# Substitutions in a minibinder against a YcgL domain-containing protein

The binder, an 88-residue helical miniprotein, covered a surface of a gammaproteobacterial YcgL domain-containing protein formed by short helices, a strand and neighbouring loops. All structures and outcomes below were computed, and no binding was measured.

Target: MNCYVYKGAKKDDYYLFLPDEFEESAPPAALPEVILQLLGELSLVVEVELTADRKLPQADVSQVIGDIQSQGFYLQMPKKDMRAEEAQYFN

Starting binder: SLEAREAAIMEEAREVLKGVSDEILEAVAMLIIDFIKGAKTDEEAYERLKEMLREAGQSEEEQERNARIFLRYAKMEAEKIMRRLAAQ

Co-folded model of the target and the binder:
């Protein structure tokens, strides 16, 4: 499966994986408005081919493929790191 | 009409969404996905939204009103997605 990875102008480390490319001024009608508000203006970062054995740094490929097939997109959000805050508190 | 109803739901939600934190926007986005996957009931979603709105400092009346607006909106977006995919 080919997918197109977009980055939003408002959020670093958030990525949107789509099955089709679109022009930045005309985002696909299938995307919920709240996702567009969260991410801001979308820019294409890379086109990748997803296969069952492809390794992604921050995502499970089978989940990405499943989400694209079942909802038309996959939204990748960064993990929150609570350990750094706890270390400062207990120091 | 369905289109008119969806437009009204969208307009009401858009006004409230402009006034909330990114954390709440993320929660509403994830709720749409939860509904597509059947992972949450309406009641679970409503109570989660109220909790987040309370933590953001909204009054109980605002929590109830805005959680209802977001719930209707998230269900509408999930239904739109499922309808489009079923037509493919």
């Amino acid at each position: 499966m080919n997918c197109y990875v977009y980055k939003g102008a408002k959020k670093d480390d958030y990525y949107l994986f789509l099955p089709d490319e679109f022009e930045e001024s005309a985002p696909p009608a299938a995307l919920p408005e709240v996702i567009l508000q969260l991410l801001g203006e979308l820019s294409l970062v890379v086109e990748v081919e997803l296969t069952a054995d492809r390794k992604l740094p921050q995502a499970d490929v089978s989940q990405v493929i499943g989400d694209i097939q079942s909802q038309g997109f996959y939204l990748q959000m960064p993990k929150k790191d609570m350990r750094a805050e706890e270390a400062q508190y207990f120091n | 009409s369905l289109e008119a109803r969806e437009a009204a739901i969208m307009e009401e939600a858009r006004e409230v969404l402009k006034g909330v934190s990114d954390e709440i926007l993320e929660a509403v986005a994830m709720l749409i996905i939860d509904f597509i996957k059947g992972a949450k009931t309406d009641e679970e979603a409503y109570e989660r939204l109220k909790e987040m709105l309370r933590e953001a400092g909204q009054s109980e009346e605002e929590q109830e009103r805005n959680a209802r607006i977001f719930l209707r909106y998230a269900k509408m977006e999930a239904e739109k997605i499922m309808r489009r995919l079923a037509a493919q």

In the starting model, binder helix 2 ran across the target, flanked by helices 1 and 4. Each variant was compared with the template, the best design up to that point, and its substitutions were carried forward only where stated. Residues are the binder's unless assigned to the target.

## 1. K37Y, A39G and E51K

Much weaker binding was computed for K37Y, A39G and E51K, with no reliable pose. Lys37 had formed a salt bridge with target Asp67, whereas Ala39 and Glu51 had no steady target contact. Lost charge pairing or a more flexible loop at Gly39 may have contributed.

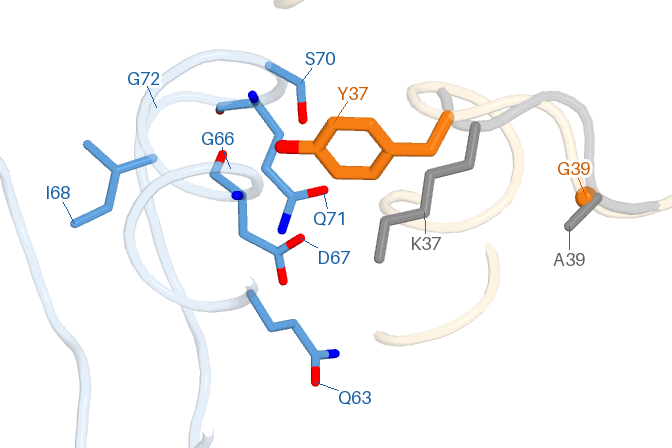
K37Y and A39G laid onto the earlier pose near target Asp67 and Gln71, with old side chains gray, new ones orange and target residues blue. Here and below, any dashes link polar atoms that lie close in one sampled model; a bond that most other predictions lack is treated as absent in the text.

## 2. E26M

Under E26M, predicted binding was far worse. Methionine kept the packing against target Tyr14, Leu38 and Met77 and added Leu75, but lost the hydrogen bond to Tyr14. Binder Met10, Leu17 and Leu25 also lost contacts. Extra hydrophobic packing apparently could not replace the carboxylate.

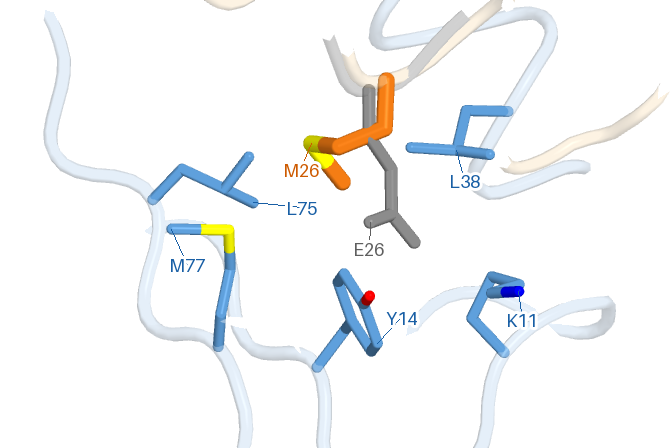
E26M with target Tyr14, Leu38, Leu75 and Met77.

## 3. K37N

K37N made the modelled binder much less sticky toward the target. The short, neutral asparagine gave up the salt bridge to target Asp67 and only grazed Ser70 and Gln71. Binder Tyr73 also lost its hydrogen bond to the target Glu33 backbone, so the cost may have reflected a wider shift.

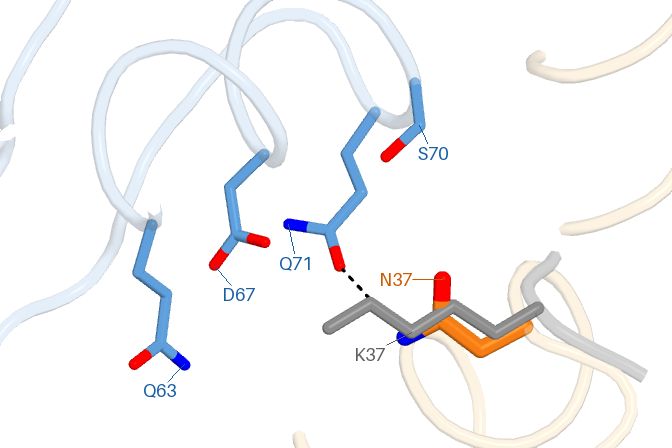
K37N with target Asp67, Ser70 and Gln71.

## 4. L17F, D22S and M30F

For L17F, D22S and M30F, the model expected binding to hold. Phe17 lay against target Val34, as leucine had. Ser22 hydrogen-bonded to target Lys11 in place of a salt bridge, while Phe30 kept target Met77 and added Leu75. Small gains and losses may have cancelled.

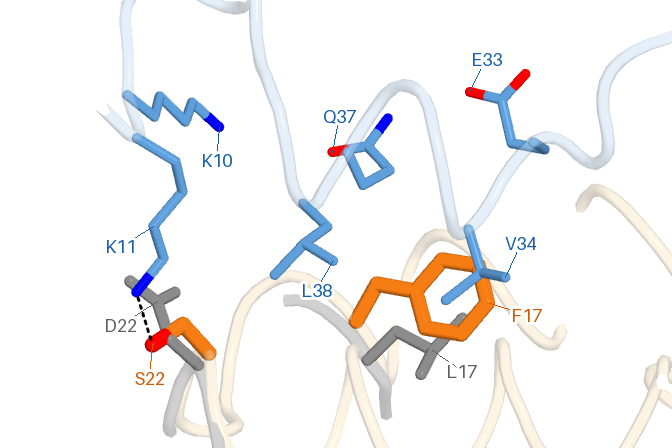
D22S and L17F with target Lys11, Val34 and Leu38.

## 5. E26D, I36T and I81T

With E26D, I36T and I81T in place, the binder was predicted to fall far short of the template and could not be placed confidently. Aspartate shortened the side chain that had reached target Tyr14. The threonines offered less hydrophobic surface than the isoleucines, which had both rested on target Gln71.

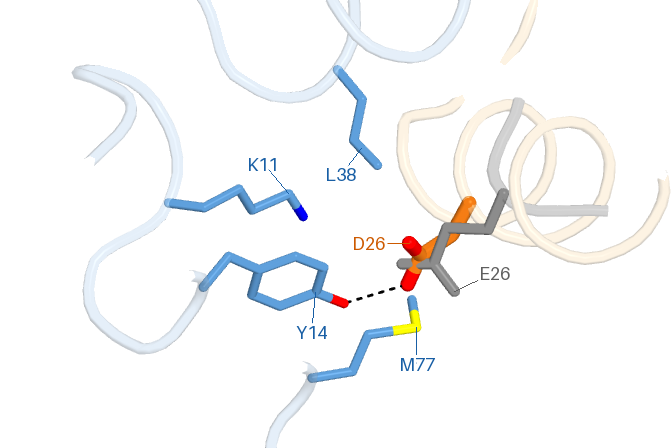
E26D with target Lys11, Tyr14, Leu38 and Met77.

## 6. R14E, I32S and I33V

Introduced into the template, R14E, I32S and I33V greatly loosened predicted binding and left the pose uncertain. Arg14 had paired with target Glu33, which a glutamate would repel. Ile32 had covered target Pro32, and Ile33 target Gln71 and Phe73, so smaller replacements plausibly left gaps.

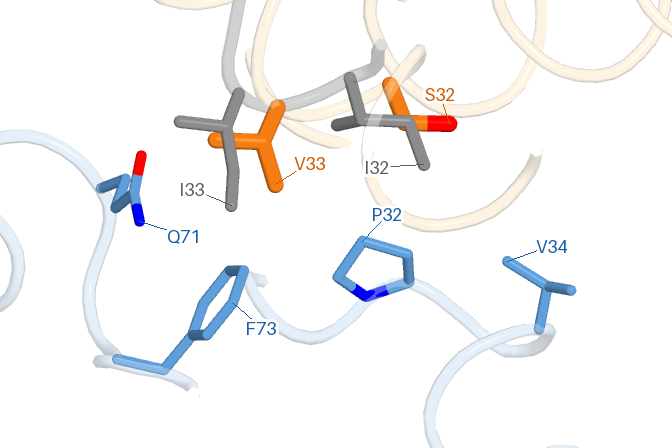
I33V and I32S with target Pro32, Gln71 and Phe73.

## 7. A27Q, A29Y and I32L

Tighter binding was computed for A27Q, A29Y and I32L, and this variant became the template. Ala29 had scarcely reached the target, whereas Tyr29 lay against its Val34, Ile35, Phe73, Leu75 and Met77. Leu32 kept target Pro32, and Gln27 made no steady contact. Filling the hydrophobic patch was a plausible cause, though not an isolated one. The Lys37 salt bridge disappeared, so it was evidently dispensable here.

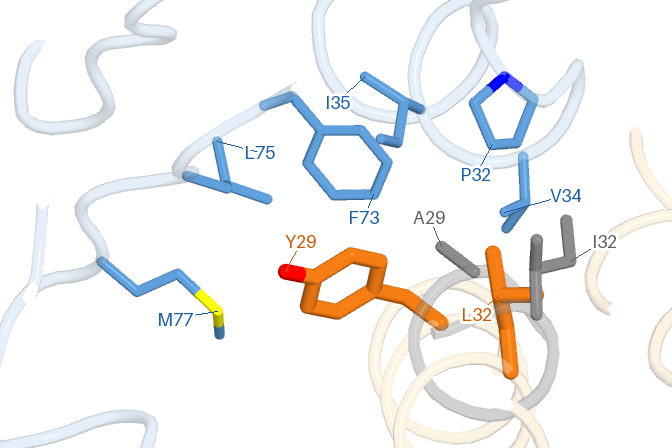
A29Y and I32L with target Pro32, Val34, Ile35, Phe73, Leu75 and Met77.

## 8. L17R, Y29V and L85H

Under L17R, Y29V and L85H, predicted binding was essentially unaffected. Valine lost the tyrosine's contacts with target Phe73 and Leu75 but gained Leu38. His85 kept target Ser70 and lost Gln71. Arg17, replacing a marginal leucine, formed a salt bridge with target Glu33 and a hydrogen bond with Gln37, which may have compensated.

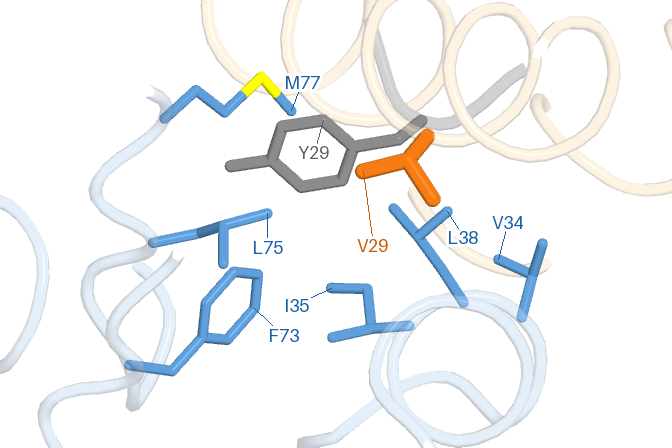
Y29V with target Val34, Ile35, Leu38, Phe73, Leu75 and Met77.

## 9. D22Q, E51D and Y73A

D22Q, E51D and Y73A sharply reduced the binder's predicted grip, and no dependable pose emerged. Asp22 had formed salt bridges with target Lys10 and Lys11, and Tyr73 had hydrogen-bonded to the backbone of target Glu33 and Val34. Glu51 had no steady contact. Since serine had been tolerated at position 22 in variant 4, losing the tyrosine was the stronger suspect.

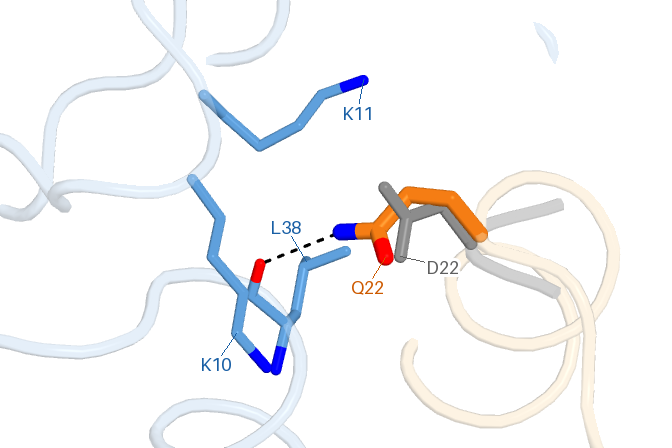
D22Q with target Lys10, Lys11 and Leu38.

## 10. V28G

For V28G, the model expected binding to fall steeply. Val28 had packed against target Val34, and glycine made no steady contact. Binder Leu25 lost target Val34 too. Glycine probably both opened a cavity and made helix 2 less stable.

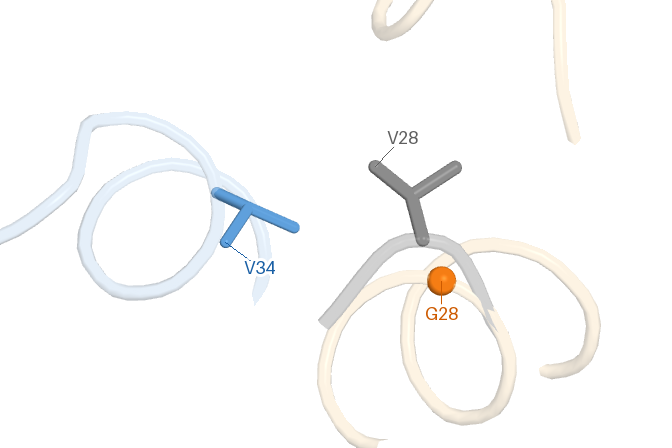
V28G with target Val34.

## 11. E55D, Y73L and E77S

With E55D, Y73L and E77S in place, the binder fell well behind the template in the prediction, without a trustworthy pose. Glu55 had lain outside the interface, but Tyr73 and Glu77 had both hydrogen-bonded to the target backbone at Glu33. Leucine has no hydroxyl, and serine was probably too short to reach.

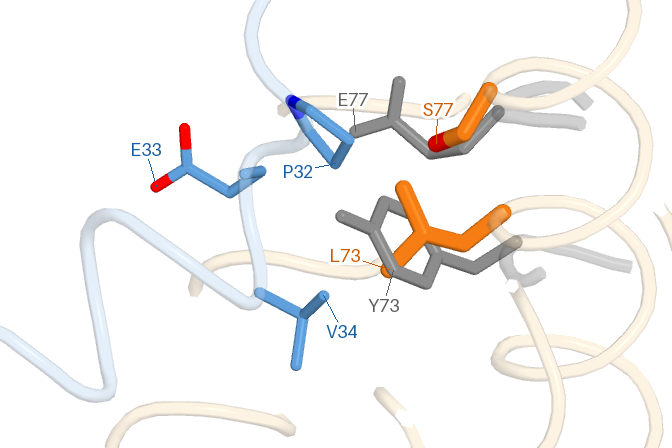
Y73L and E77S with target Pro32, Glu33 and Val34.

## 12. M30F, E51K and R68K

Engineered into the template, M30F, E51K and R68K tightened predicted binding and were carried forward. Met30 had made no steady contact since variant 7, whereas Phe30 packed against target Met77, Arg83 and Glu86. Neither lysine engaged the target. The ring offered the most direct explanation, although M30F had brought no net gain in the different setting of variant 4.

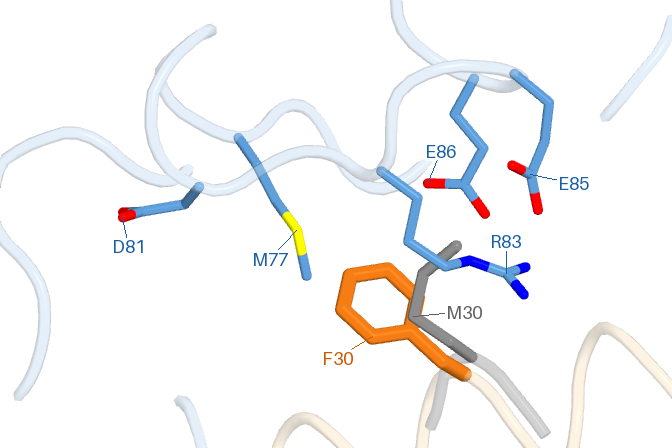
M30F with target Met77, Arg83 and Glu86.

## 13. L25V, E77P and L85S

Far weaker binding, in a different pose, was computed for L25V, E77P and L85S. Leu25 had contacted target Gln37 and Leu38, and Leu85 target Ser70 and Gln71, but neither smaller replacement made steady contact. Pro77 lost the hydrogen bond to the target Glu33 backbone and may have distorted helix 4.

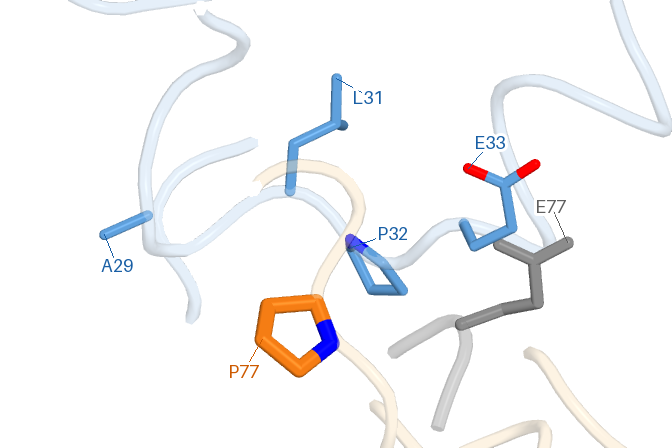
E77P with target Pro32 and Glu33, the old binder laid onto the new pose.

## 14. E47R

Under E47R, predicted binding was better, and the variant became the template. Position 47, in helix 3, made no steady target contact before or after, and the contacts did not explain the gain. A more favorable overall charge toward this acidic target was one untested possibility.

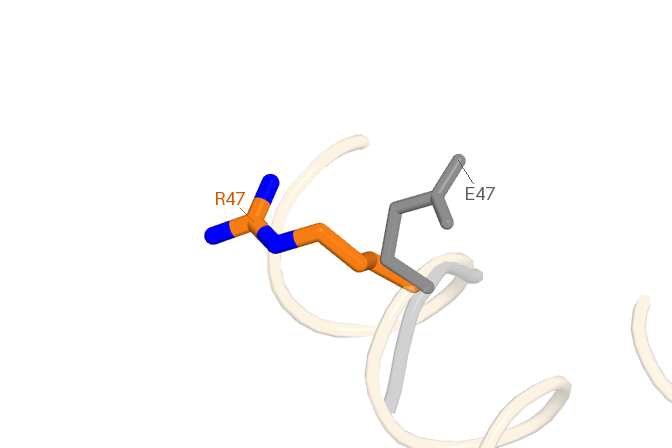
E47R, with no target residue close enough to be drawn.

## 15. D22S, F30K and I33K

D22S, F30K and I33K rendered the modelled binder far less sticky. Ser22 lost the salt bridges to target Lys10 and Lys11, and Lys30 only brushed target Met77. Lys33 exchanged packing on target Phe73 for a salt bridge with Asp67. That new pair apparently could not offset the combined losses.

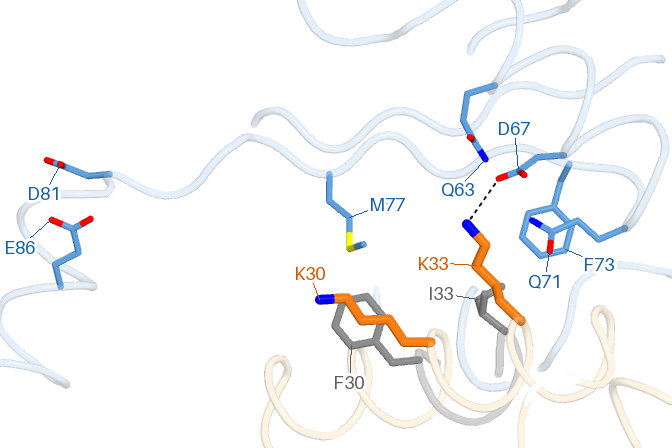
F30K and I33K with target Asp67, Phe73, Met77 and Glu86.

## 16. L25F, E26V and L85F

For L25F, E26V and L85F, the model expected a large drop in binding. Val26 lost the glutamate's salt bridge to target Lys11 and hydrogen bond to Tyr14, and Phe25 lost target Val34. Phe85 extended its packing to target Gln69 and Gly72. Given variant 2, removal of Glu26 was a likely contributor.

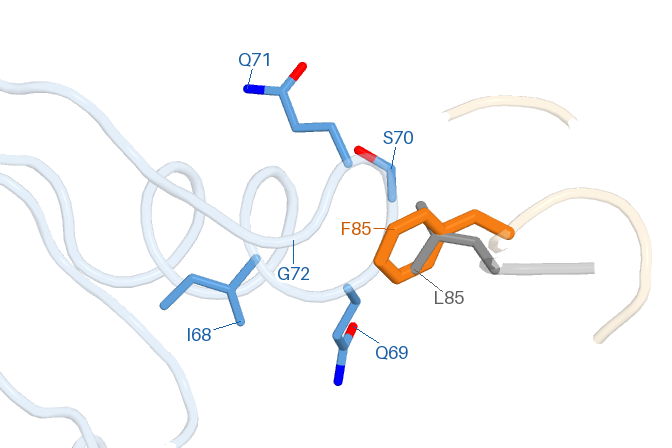
L85F with target Gln69, Ser70, Gln71 and Gly72.

## 17. I81N

With I81N in place, the binder was predicted to underperform the template. Asparagine traded packing on target Gln71 for a hydrogen bond to the Ser70 backbone, while binder Ile33 and Ile36 lost their contacts with target Phe73 and Gln71. The isoleucine seemed to support a hydrophobic cluster that a polar amide could not.

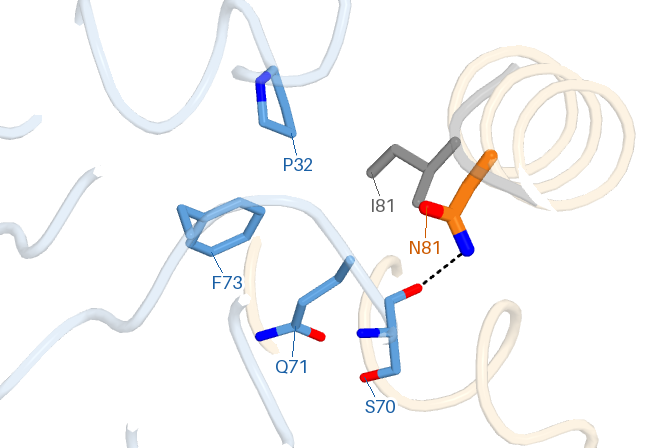
I81N with target Pro32, Ser70, Gln71 and Phe73.

## 18. L85M

Introduced into the template, L85M preserved predicted binding. Methionine kept the contacts with target Ser70 and Gln71 and added Gly72, while binder Tyr29 lost target Phe73. This peripheral position appeared to accept either hydrophobic side chain.

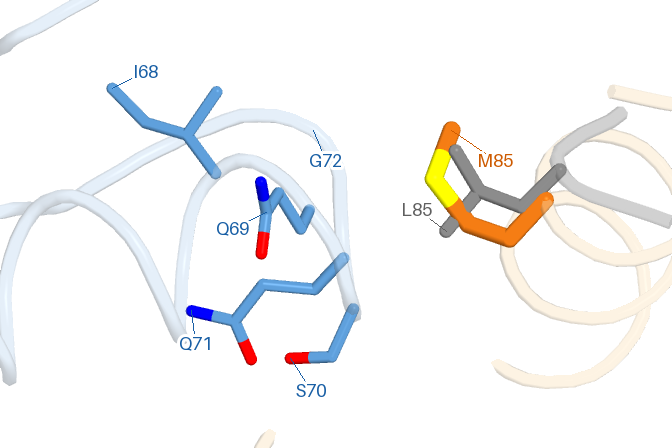
L85M with target Ser70, Gln71 and Gly72.

## 19. L17I, E26D and E77S

Much weaker binding was computed for L17I, E26D and E77S, with no convincing pose. Leu17 had touched target Gln37, and isoleucine was a conservative replacement. Shortening both glutamates probably mattered more, since Glu26 had reached target Lys11 and Tyr14, and Glu77 the target Glu33 backbone.

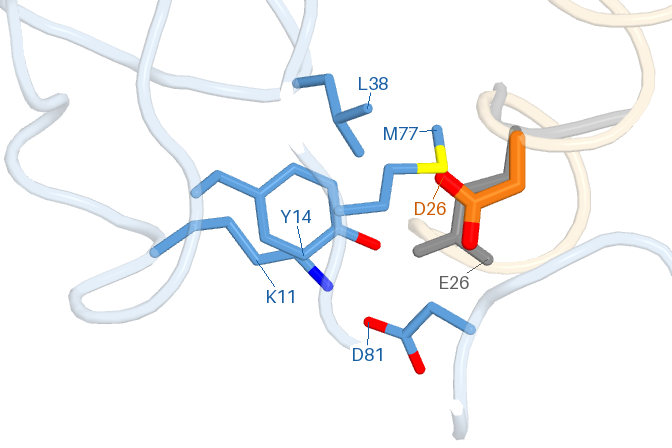
E26D with target Lys11, Tyr14, Leu38, Met77 and Asp81.

## The resulting design and the target's preferences

The best design was variant 14, carrying A27Q, A29Y, M30F, I32L, E47R, E51K and R68K. It had a confidently modelled interface and was predicted to bind far better than the starting binder.

Final binder: SLEAREAAIMEEAREVLKGVSDEILEQVYFLLIDFIKGAKTDEEAYRRLKKMLREAGQSEEEQERNAKIFLRYAKMEAEKIMRRLAAQ

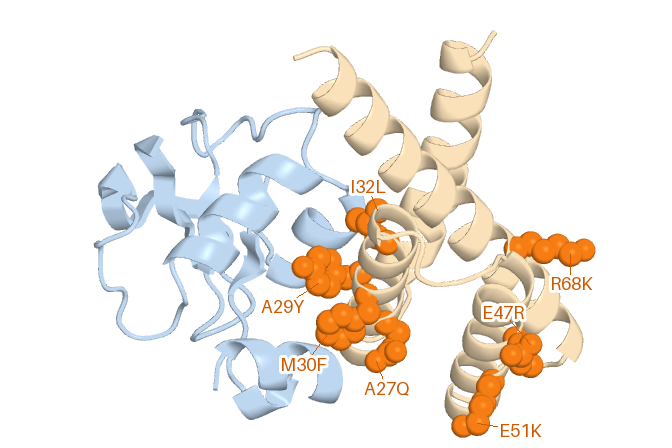
The final complex, with the target pale blue, the binder pale orange and side chains that differ from the start as orange spheres.

The predictions favored a hydrophobic face on helix 2. Leu25 and Val28 covered the area around target Val34, Leu32 met target Pro32, and Ile33 met target Phe73. Aromatic rings at positions 29 and 30 reached the patch around target Met77, although neither was tested alone and valine at 29 was tolerated in one combination. On helix 4, hydrophobic Ile81 was preferred to asparagine beside target Gln71, while positions 17 and 85 were more permissive.

The predictions also favored polar side chains long enough to reach their partners. Every replacement of Glu26, which bonded to target Tyr14 and Lys11, came with a large predicted loss. So did every replacement of Tyr73 or Glu77, which held the target backbone around Glu33, though these were changed only in combinations. Arg14 and Asp22 supplied complementary charges at target Glu33 and at Lys10 and Lys11, respectively.

The changes to avoid, by these predictions, were shortening or removing the hydrogen-bonding side chains at 26, 73 and 77, putting glycine or proline in the contact helices, replacing Lys37 with asparagine, and trading hydrophobic packing for a new polar bond.